Designing a nanobody against a UPF0102 protein

The target is the UPF0102 protein UZ11_BCD004000653 from Bacteroidota, or possibly one domain of it. All structures here are computer models, and every outcome is a prediction drawn from them, not a measurement.

Target sequence: MKSNRLIGEKGESIACQYLIEHGYTLLERNWTVGHKEIDIICKDDDLYVFVEVKTRKVLKQGLPEESISEQKIKSVTDAALIFLEDKKYKDIRFDVISIILKNESQFELLHIKDAFY

Starting nanobody: QVQLQESGGGLVQAGGSLRLSCAASGGTFSIVAMGWFRQAPGKEREFVAASSKVINYEYYADSVRGRFTISRDNAKNTVYLEMNSLKPEDTAVYYCAATDLRTVSLSDPDSYNFWGQGTQVTVSS

The predicted pose of the binder on its target:
């Protein structure tokens, strides 16, 4: 069975390709500051968008439940402000991309814009 | 085509509680999120709450956070809105909404492509 790290890396690759195909400019992937990490940093025109990627694999028993904790929200929002310290911006957005891996070649993707603040 | 039917509206005293239900039928496997919006006379339809089938995270408008709870029964294709500590300002027609779109903003009514006919909630002083 593949590790959770490899499953997450596959999901992040899918999310990056989706964002490129939908006109986003990718800036960073797996950007780290201290112990905080942002999965994807991109721009939708002039809007900075910080993306959390949630990847799940369909299992024999069904699809595992997934959630986003308040601690994770704070970690991502704090990290985003650090990223922006040396940048000019008018507005920002926090998104979630959920990816369900069906098999080796099939996935389902849901993009939730403005998912938290 | 997906059809949504709300129930549970009515008249209630301020401070009271109501539970709204919304049953979905017809082609429901593709639905990724369901939610509640409301519209008071002379106002724009506004977001109340939503639940994503894909992410187990409930979304609330600030005006109802802590008082309202959204939940789902996937076996019945039904979403619920439990409304507690009701205020006269909560008086509105409440609409159930659902979406099968794959790019959504859950608080944006334009992200929802299936709508119920609405149920009246009236909160008296």
């Amino acid at each position: 069975m593949k590790s959770n790290r490899l499953i997450g890396e596959k999901g992040e690759s899918i999310a990056c390709q989706y964002l490129i195909e939908h006109g986003y400019t990718l800036l960073e992937r797996n950007w780290t500051v201290g112990h905080k990490e942002i999965d994807i940093i991109c721009k939708d025109d002039d809007l900075y968008v910080f993306v959390e990627v949630k990847t799940r694999k369909v299992l024999k028993q069904g699809l595992p439940e997934e959630s986003i904790s308040e601690q994770k929200i704070k970690s991502v929002t704090d990290a985003a402000l650090i990223f922006l310290e040396d940048k000019k911006y008018k507005d920002i957005r926090f998104d979630v991309i959920s990816i369900i891996l069906k098999n080796e070649s099939q996935f389902e993707l849901l993009h939730i814009k403005d998912a938290f603040y | 085509q997906v059809q949504l039917q709300e129930s549970g509206g009515g008249l209630v005293q301020a401070g009271g509680s109501l539970r709204l239900s919304c049953a979905a039928s017809g082609g429901t496997f593709s639905i990724v999120a369901m939610g509640w919006f409301r519209q008071a006379p002379g106002k724009e339809r506004e977001f109340v709450a939503a639940s994503s089938k894909v992410i187990n995270y409930e979304y609330y408008a600030d005006s109802v956070r802590g008082r309202f709870t959204i939940s789902r029964d996937n076996a019945k294709n039904t979403v619920y809105l439990e409304m507690n500590s009701l205020k006269p300002e909560d008086t509105a027609v409440y609409y159930c909404a659902a979406t099968d779109l794959r790019t959504v903003s859950l608080s944006d009514p334009d992200s929802y492509n299936f709508w119920g006919q609405g149920t009246q909630v009236t909160v008296s002083s």

Residues are numbered sequentially along each chain, without an antibody numbering scheme. In the binder's CDR3, R102 and V104 form backbone hydrogen bonds with target H111 and K113, at the end of a strand, while V104 and L106 rest against target I112. In CDR2, binder V54 and N56 hydrogen-bond to target R56 and E66, I55 lies against target K54 and V96, and Y57 meets target I73. Binder V54 and CDR1's V32 share target L110.

Every mutation is in the binder. Each mutant is built on and compared with the incumbent, the best design so far.

Problem: What does T103E, an added negative charge in CDR3, do?

Solution: It brings a predicted gain and becomes the incumbent. Threonine hydrogen-bonds to target Y18 and lies against H111 and K113. Glutamate gives up the Y18 bond, stays against the other residues and forms a salt bridge with K113. The charge pairing probably outweighs the lost bond.

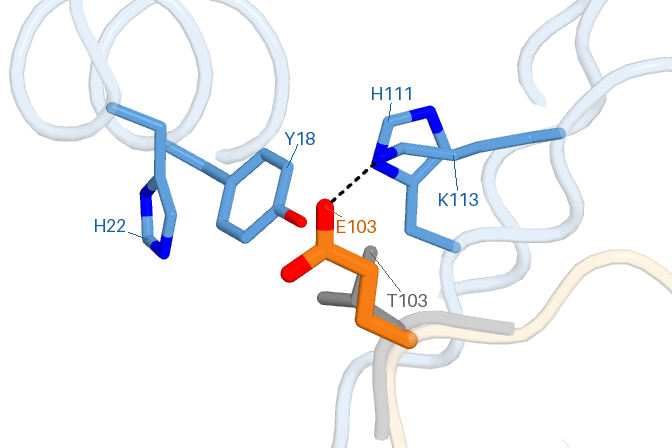
T103E near target Y18, H22, H111 and K113, with the old side chain gray, the new one orange and target residues blue. Only one of the repeated predictions is pictured each time, with dashes for its possible hydrogen bonds; the text follows the consensus of the predictions, so the two can differ.

Problem: How does V104I+S105T, which enlarges neighboring CDR3 side chains, fare?

Solution: This mutant scores above the incumbent and replaces it. Isoleucine retains valine's backbone bonds and its contact with target I112, and also reaches L110. Position 105 only grazes target K113 and D114 with either residue. Fuller hydrophobic packing is a plausible cause, though neither mutation is tested alone.

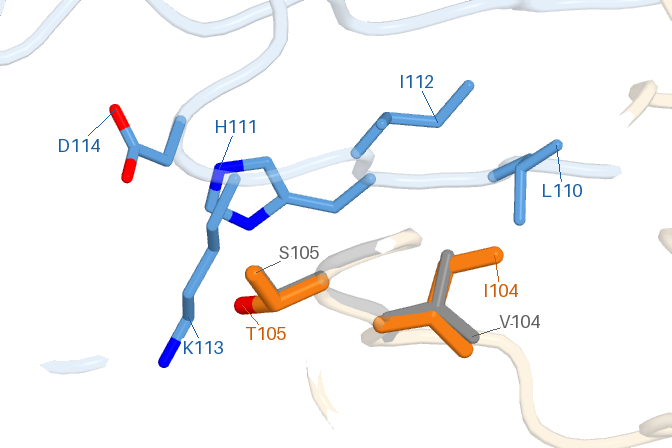
V104I+S105T beside target L110, H111, I112, K113 and D114.

Problem: Does I55L, a shift of side-chain branching in CDR2, matter?

Solution: No real change is predicted, so I55 stays. In the current model isoleucine lies against target K54 and I68, whereas leucine meets E66, I68 and V96. Either greasy shape seems able to find suitable partners.

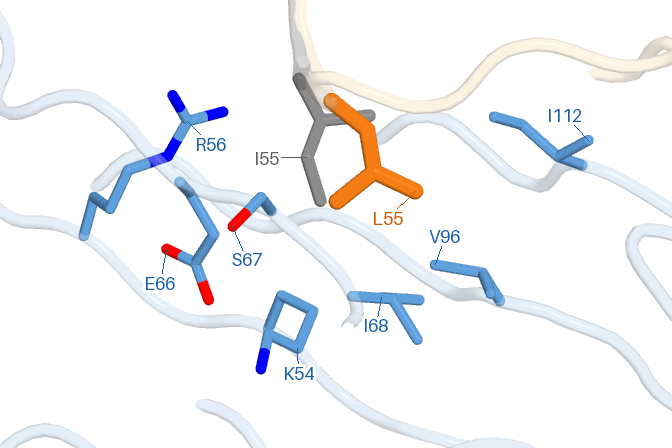
I55L among target K54, R56, E66, S67, I68, V96 and I112.

Problem: What follows from L101R, a positive charge in CDR3?

Solution: It scores level with the incumbent and is not kept. Leucine and arginine alike only brush target L110, which may explain the tolerance. Binder R102 gains a salt bridge with target E108, without evident benefit.

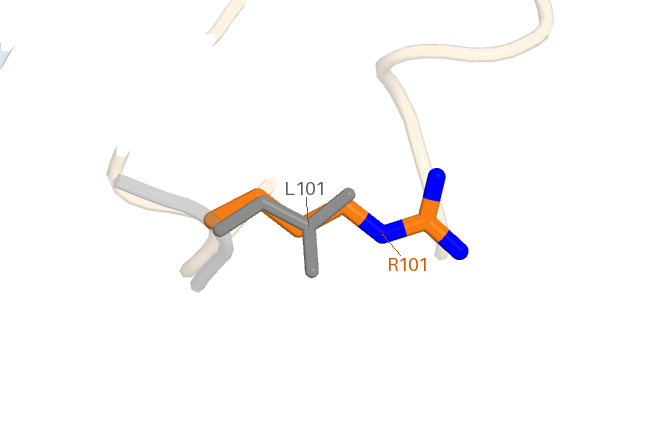
L101R, with no target residue close enough to be drawn.

Problem: What if Y57K exchanges a CDR2 ring for a flexible, charged chain?

Solution: The predicted effect is neutral, and Y57 remains. The incumbent's tyrosine rests on target A115 and hydrogen-bonds to its backbone, while lysine merely skims I73, A115 and F116. Binder Y59 takes over the A115 interactions and I55 reaches target I112, perhaps compensating.

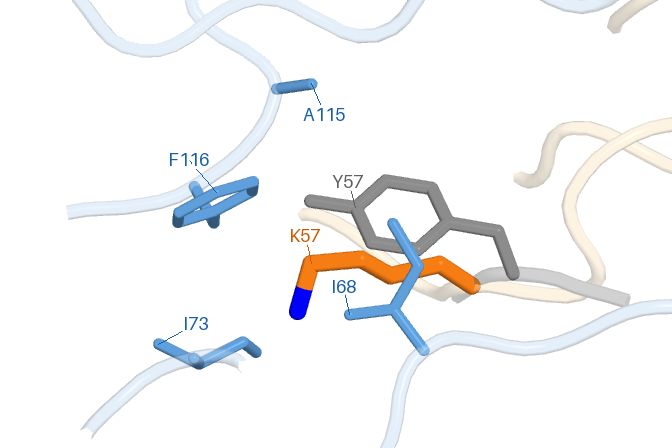
Y57K near target I68, I73, A115 and F116.

Problem: How does I104T, a smaller and more polar residue in CDR3, compare?

Solution: It gives a large predicted loss and is dropped. The backbone bonds to target H111 and K113 survive, but the packing against L110 and I112 disappears. CDR2 contacts also shuffle, with binder Y57 losing its bond to target A115. Backbone pairing apparently needs the support of a hydrophobic side chain here.

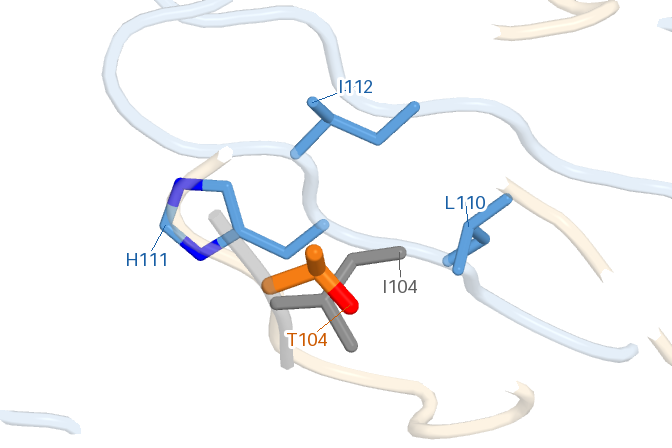
I104T beside target L110, H111 and I112.

Problem: What comes of V54F, which puts an aromatic ring in CDR2?

Solution: It is expected to hurt, so V54 stays. Phenylalanine still meets target L110 and adds S98 and I100, but the backbone hydrogen bond to target R56 goes, as does binder Y57's packing against target A115. The bulky ring may displace the loop, costing more than it adds.

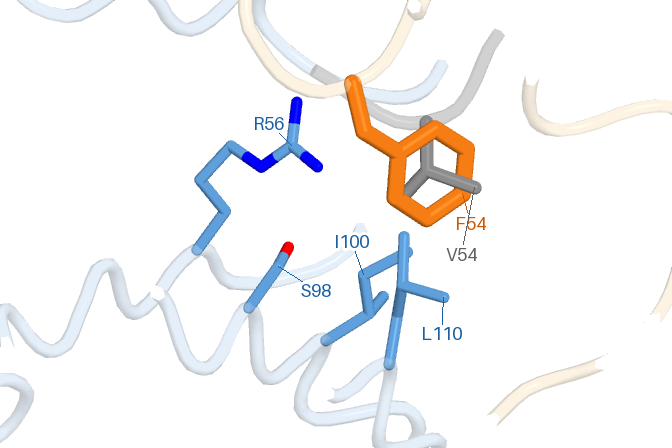
V54F among target R56, S98, I100 and L110.

Problem: And Y57N, a short amide in CDR2?

Solution: This mutant roughly ties with the incumbent and is set aside. Asparagine leaves target A115 for S67 and I68, hydrogen-bonding to the I68 backbone. Binder Y59 moves against A115, while binder N56 loses touch with S67. The exchanges appear to balance.

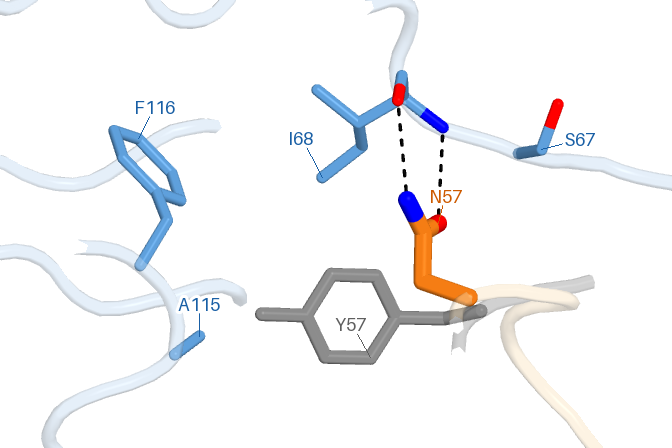
Y57N near target S67, I68, A115 and F116.

Problem: What happens when I104R brings a long, charged side chain to CDR3?

Solution: It scores far below the incumbent and is discarded. The model cannot place this binder reliably, so there are no new contacts to interpret. Arginine is presumably ill suited to the greasy spot isoleucine occupies by target L110 and I112.

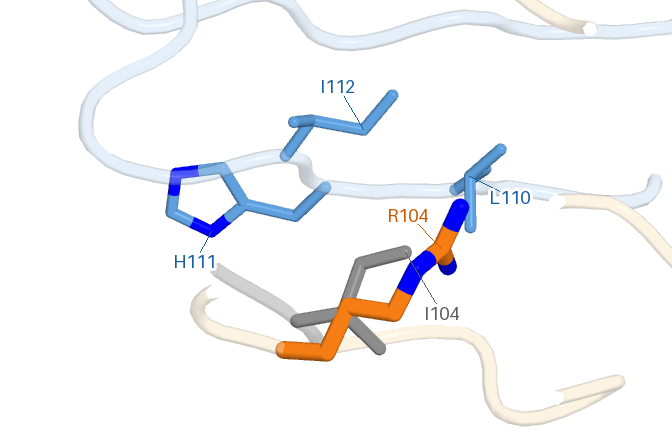
I104R with target L110, H111 and I112.

Problem: Where does Y57T, a small hydroxyl-bearing residue in CDR2, land?

Solution: The result is a predicted loss, and Y57 is retained. Threonine gives up tyrosine's interactions with target A115 and finds no lasting partner. Unlike with lysine or asparagine, binder Y59 does not step in, which may explain the difference.

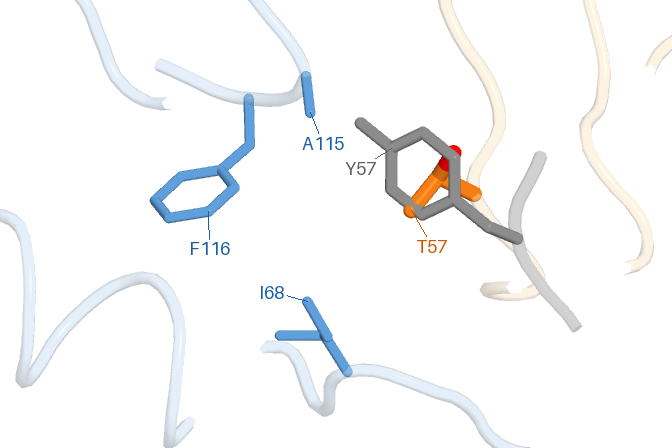
Y57T near target I68, A115 and F116.

Problem: What does I104N, a polar residue near isoleucine's size, do in CDR3?

Solution: It is expected to hurt badly and is not kept. As with threonine, the backbone bonds persist while contact with target L110 and I112 vanishes. A salt bridge between binder R102 and target E108 does not rescue it. Position 104 seems to need hydrophobic character as well as size.

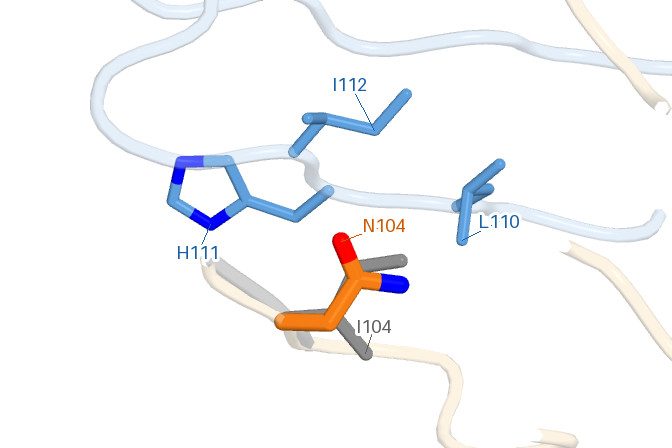
I104N beside target L110, H111 and I112.

Problem: How does I55K+L101I, with changes in CDR2 and CDR3, perform?

Solution: A large loss is predicted, and the incumbent stands. Lysine abandons isoleucine's contacts with target K54 and I68 and only skirts E65, E66 and S67. Binder V54 loses its hold on target R56 and L110, although R102 pairs with target E108. Position 101 stays marginal, so suspicion falls on the lysine, possibly repelled by target K54 and R56, but the pair cannot prove it.

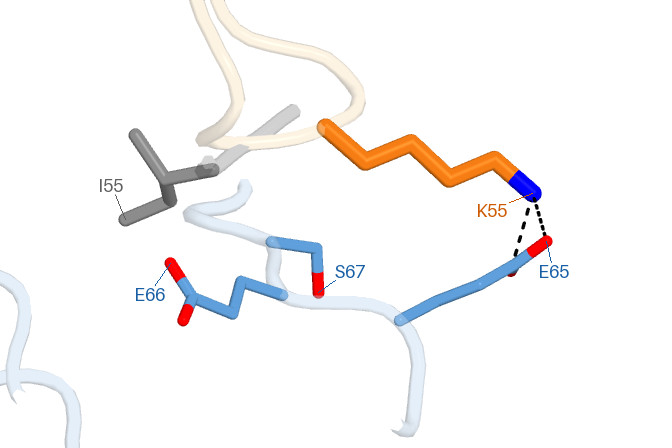
I55K near target E65, E66 and S67, with the old binder laid onto the new pose.

Problem: What is the effect of Y57I, a branched hydrocarbon in CDR2?

Solution: It is expected to help and becomes the incumbent. Isoleucine leaves target A115 and settles against V96, a hydrophobic strand residue that the other side chains tried here do not engage. Binder Y59 covers A115, and R102 bridges to target E108. Those side contacts also arise in mutants that do not improve, so V96 is the likelier explanation.

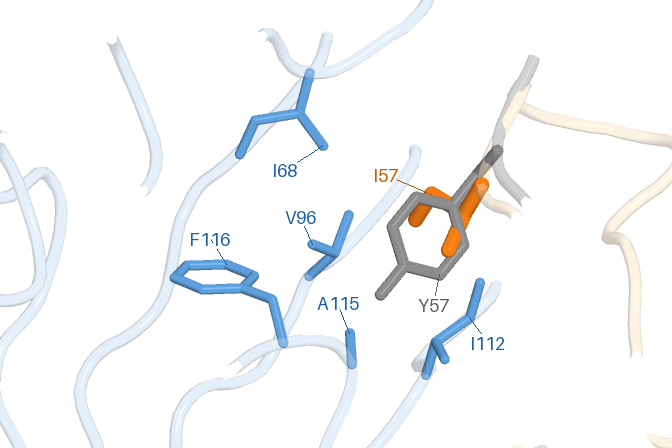
Y57I among target I68, V96, I112, A115 and F116.

Problem: What does I55S, a small polar residue in CDR2, do?

Solution: The mutant falls far below the incumbent, so I55 stays. Isoleucine now rests against target K54 and E66, while serine makes only glancing contact with R56, E66, S67 and I112. Binder N56 also loses its backbone bond to target E66. Nonpolar bulk at 55 probably helps seat the loop.

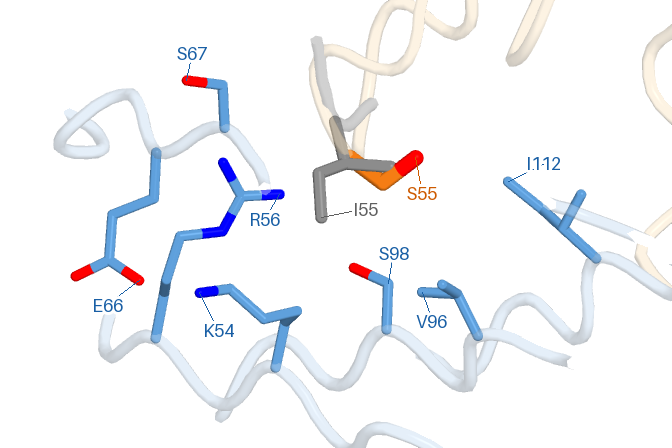
I55S among target K54, R56, E66, S67, V96, S98 and I112.

Problem: How does E103D+P109Q, which shortens an acid and removes a proline in CDR3, compare?

Solution: Predicted binding is essentially unchanged, and neither mutation is kept. Aspartate preserves the salt bridge with target K113, packs less against it and restores a hydrogen bond to Y18. Position 109 stays off the interface. Either acid appears to serve, though aspartate is not tested alone.

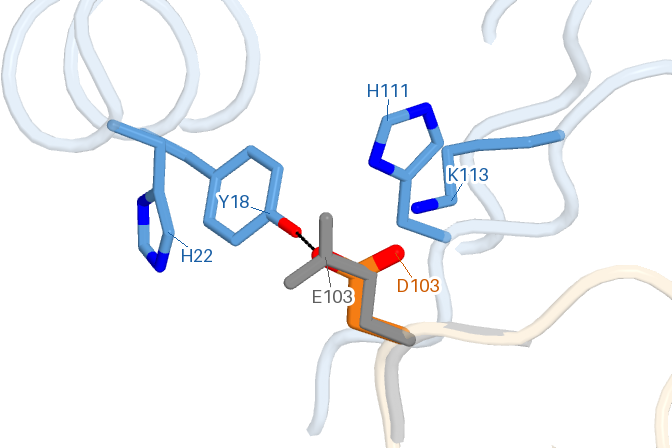
E103D near target Y18, H22, H111 and K113.

Problem: What results from I57M+L101S, in CDR2 and CDR3?

Solution: The pair brings a predicted loss and is dropped. Methionine loses isoleucine's contact with target V96 and only grazes A115, while serine, like leucine, hardly meets target L110. Losing V96 is the more visible cause, but the mutations are not separated.

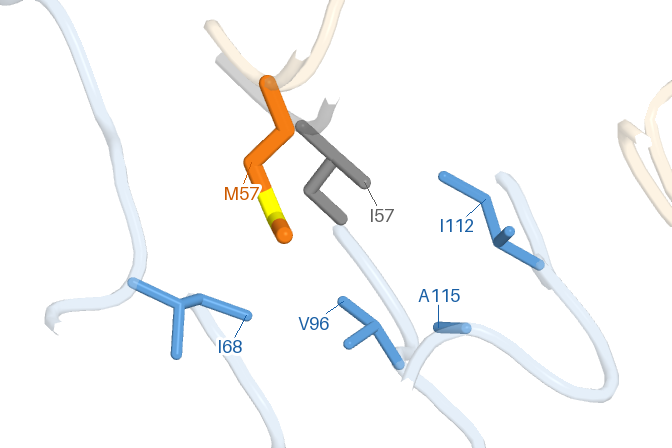
I57M near target I68, V96, I112 and A115.

The best design overall carries Y57I+T103E+V104I+S105T. It scores far above the start, with a confidently modelled interface in which binder Y59 and framework R65 also engage target Y117.

Final nanobody: QVQLQESGGGLVQAGGSLRLSCAASGGTFSIVAMGWFRQAPGKEREFVAASSKVINIEYYADSVRGRFTISRDNAKNTVYLEMNSLKPEDTAVYYCAATDLREITLSDPDSYNFWGQGTQVTVSS

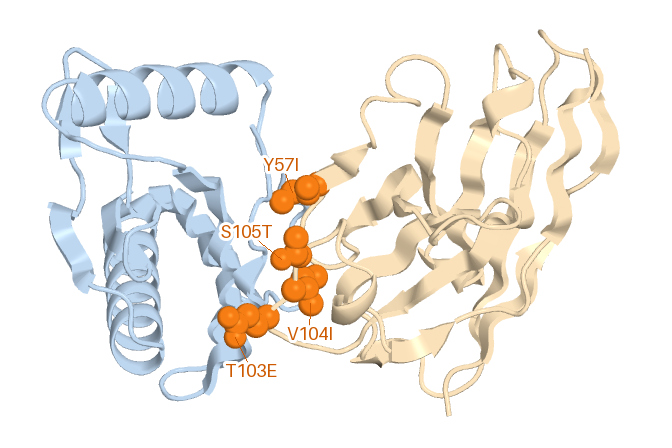
The final complex, with the target pale blue, the binder pale orange and side chains that differ from the start as orange spheres.

The predictions favor a binder whose CDR3 pairs its backbone with target H111 and K113 and covers L110 and I112 with a branched hydrophobic side chain, best isoleucine, at 104. Beside it, they favor an acid at 103 facing target K113. In CDR2 they favor a compact valine at 54, isoleucine or leucine at 55, and isoleucine at 57 to reach target V96, with the loop's hydrogen bonds to target R56 and E66 intact. Binder 101 looks peripheral. The models argue most strongly against polar or charged residues at 104 and 55, and also against a bulky ring at 54 or threonine at 57.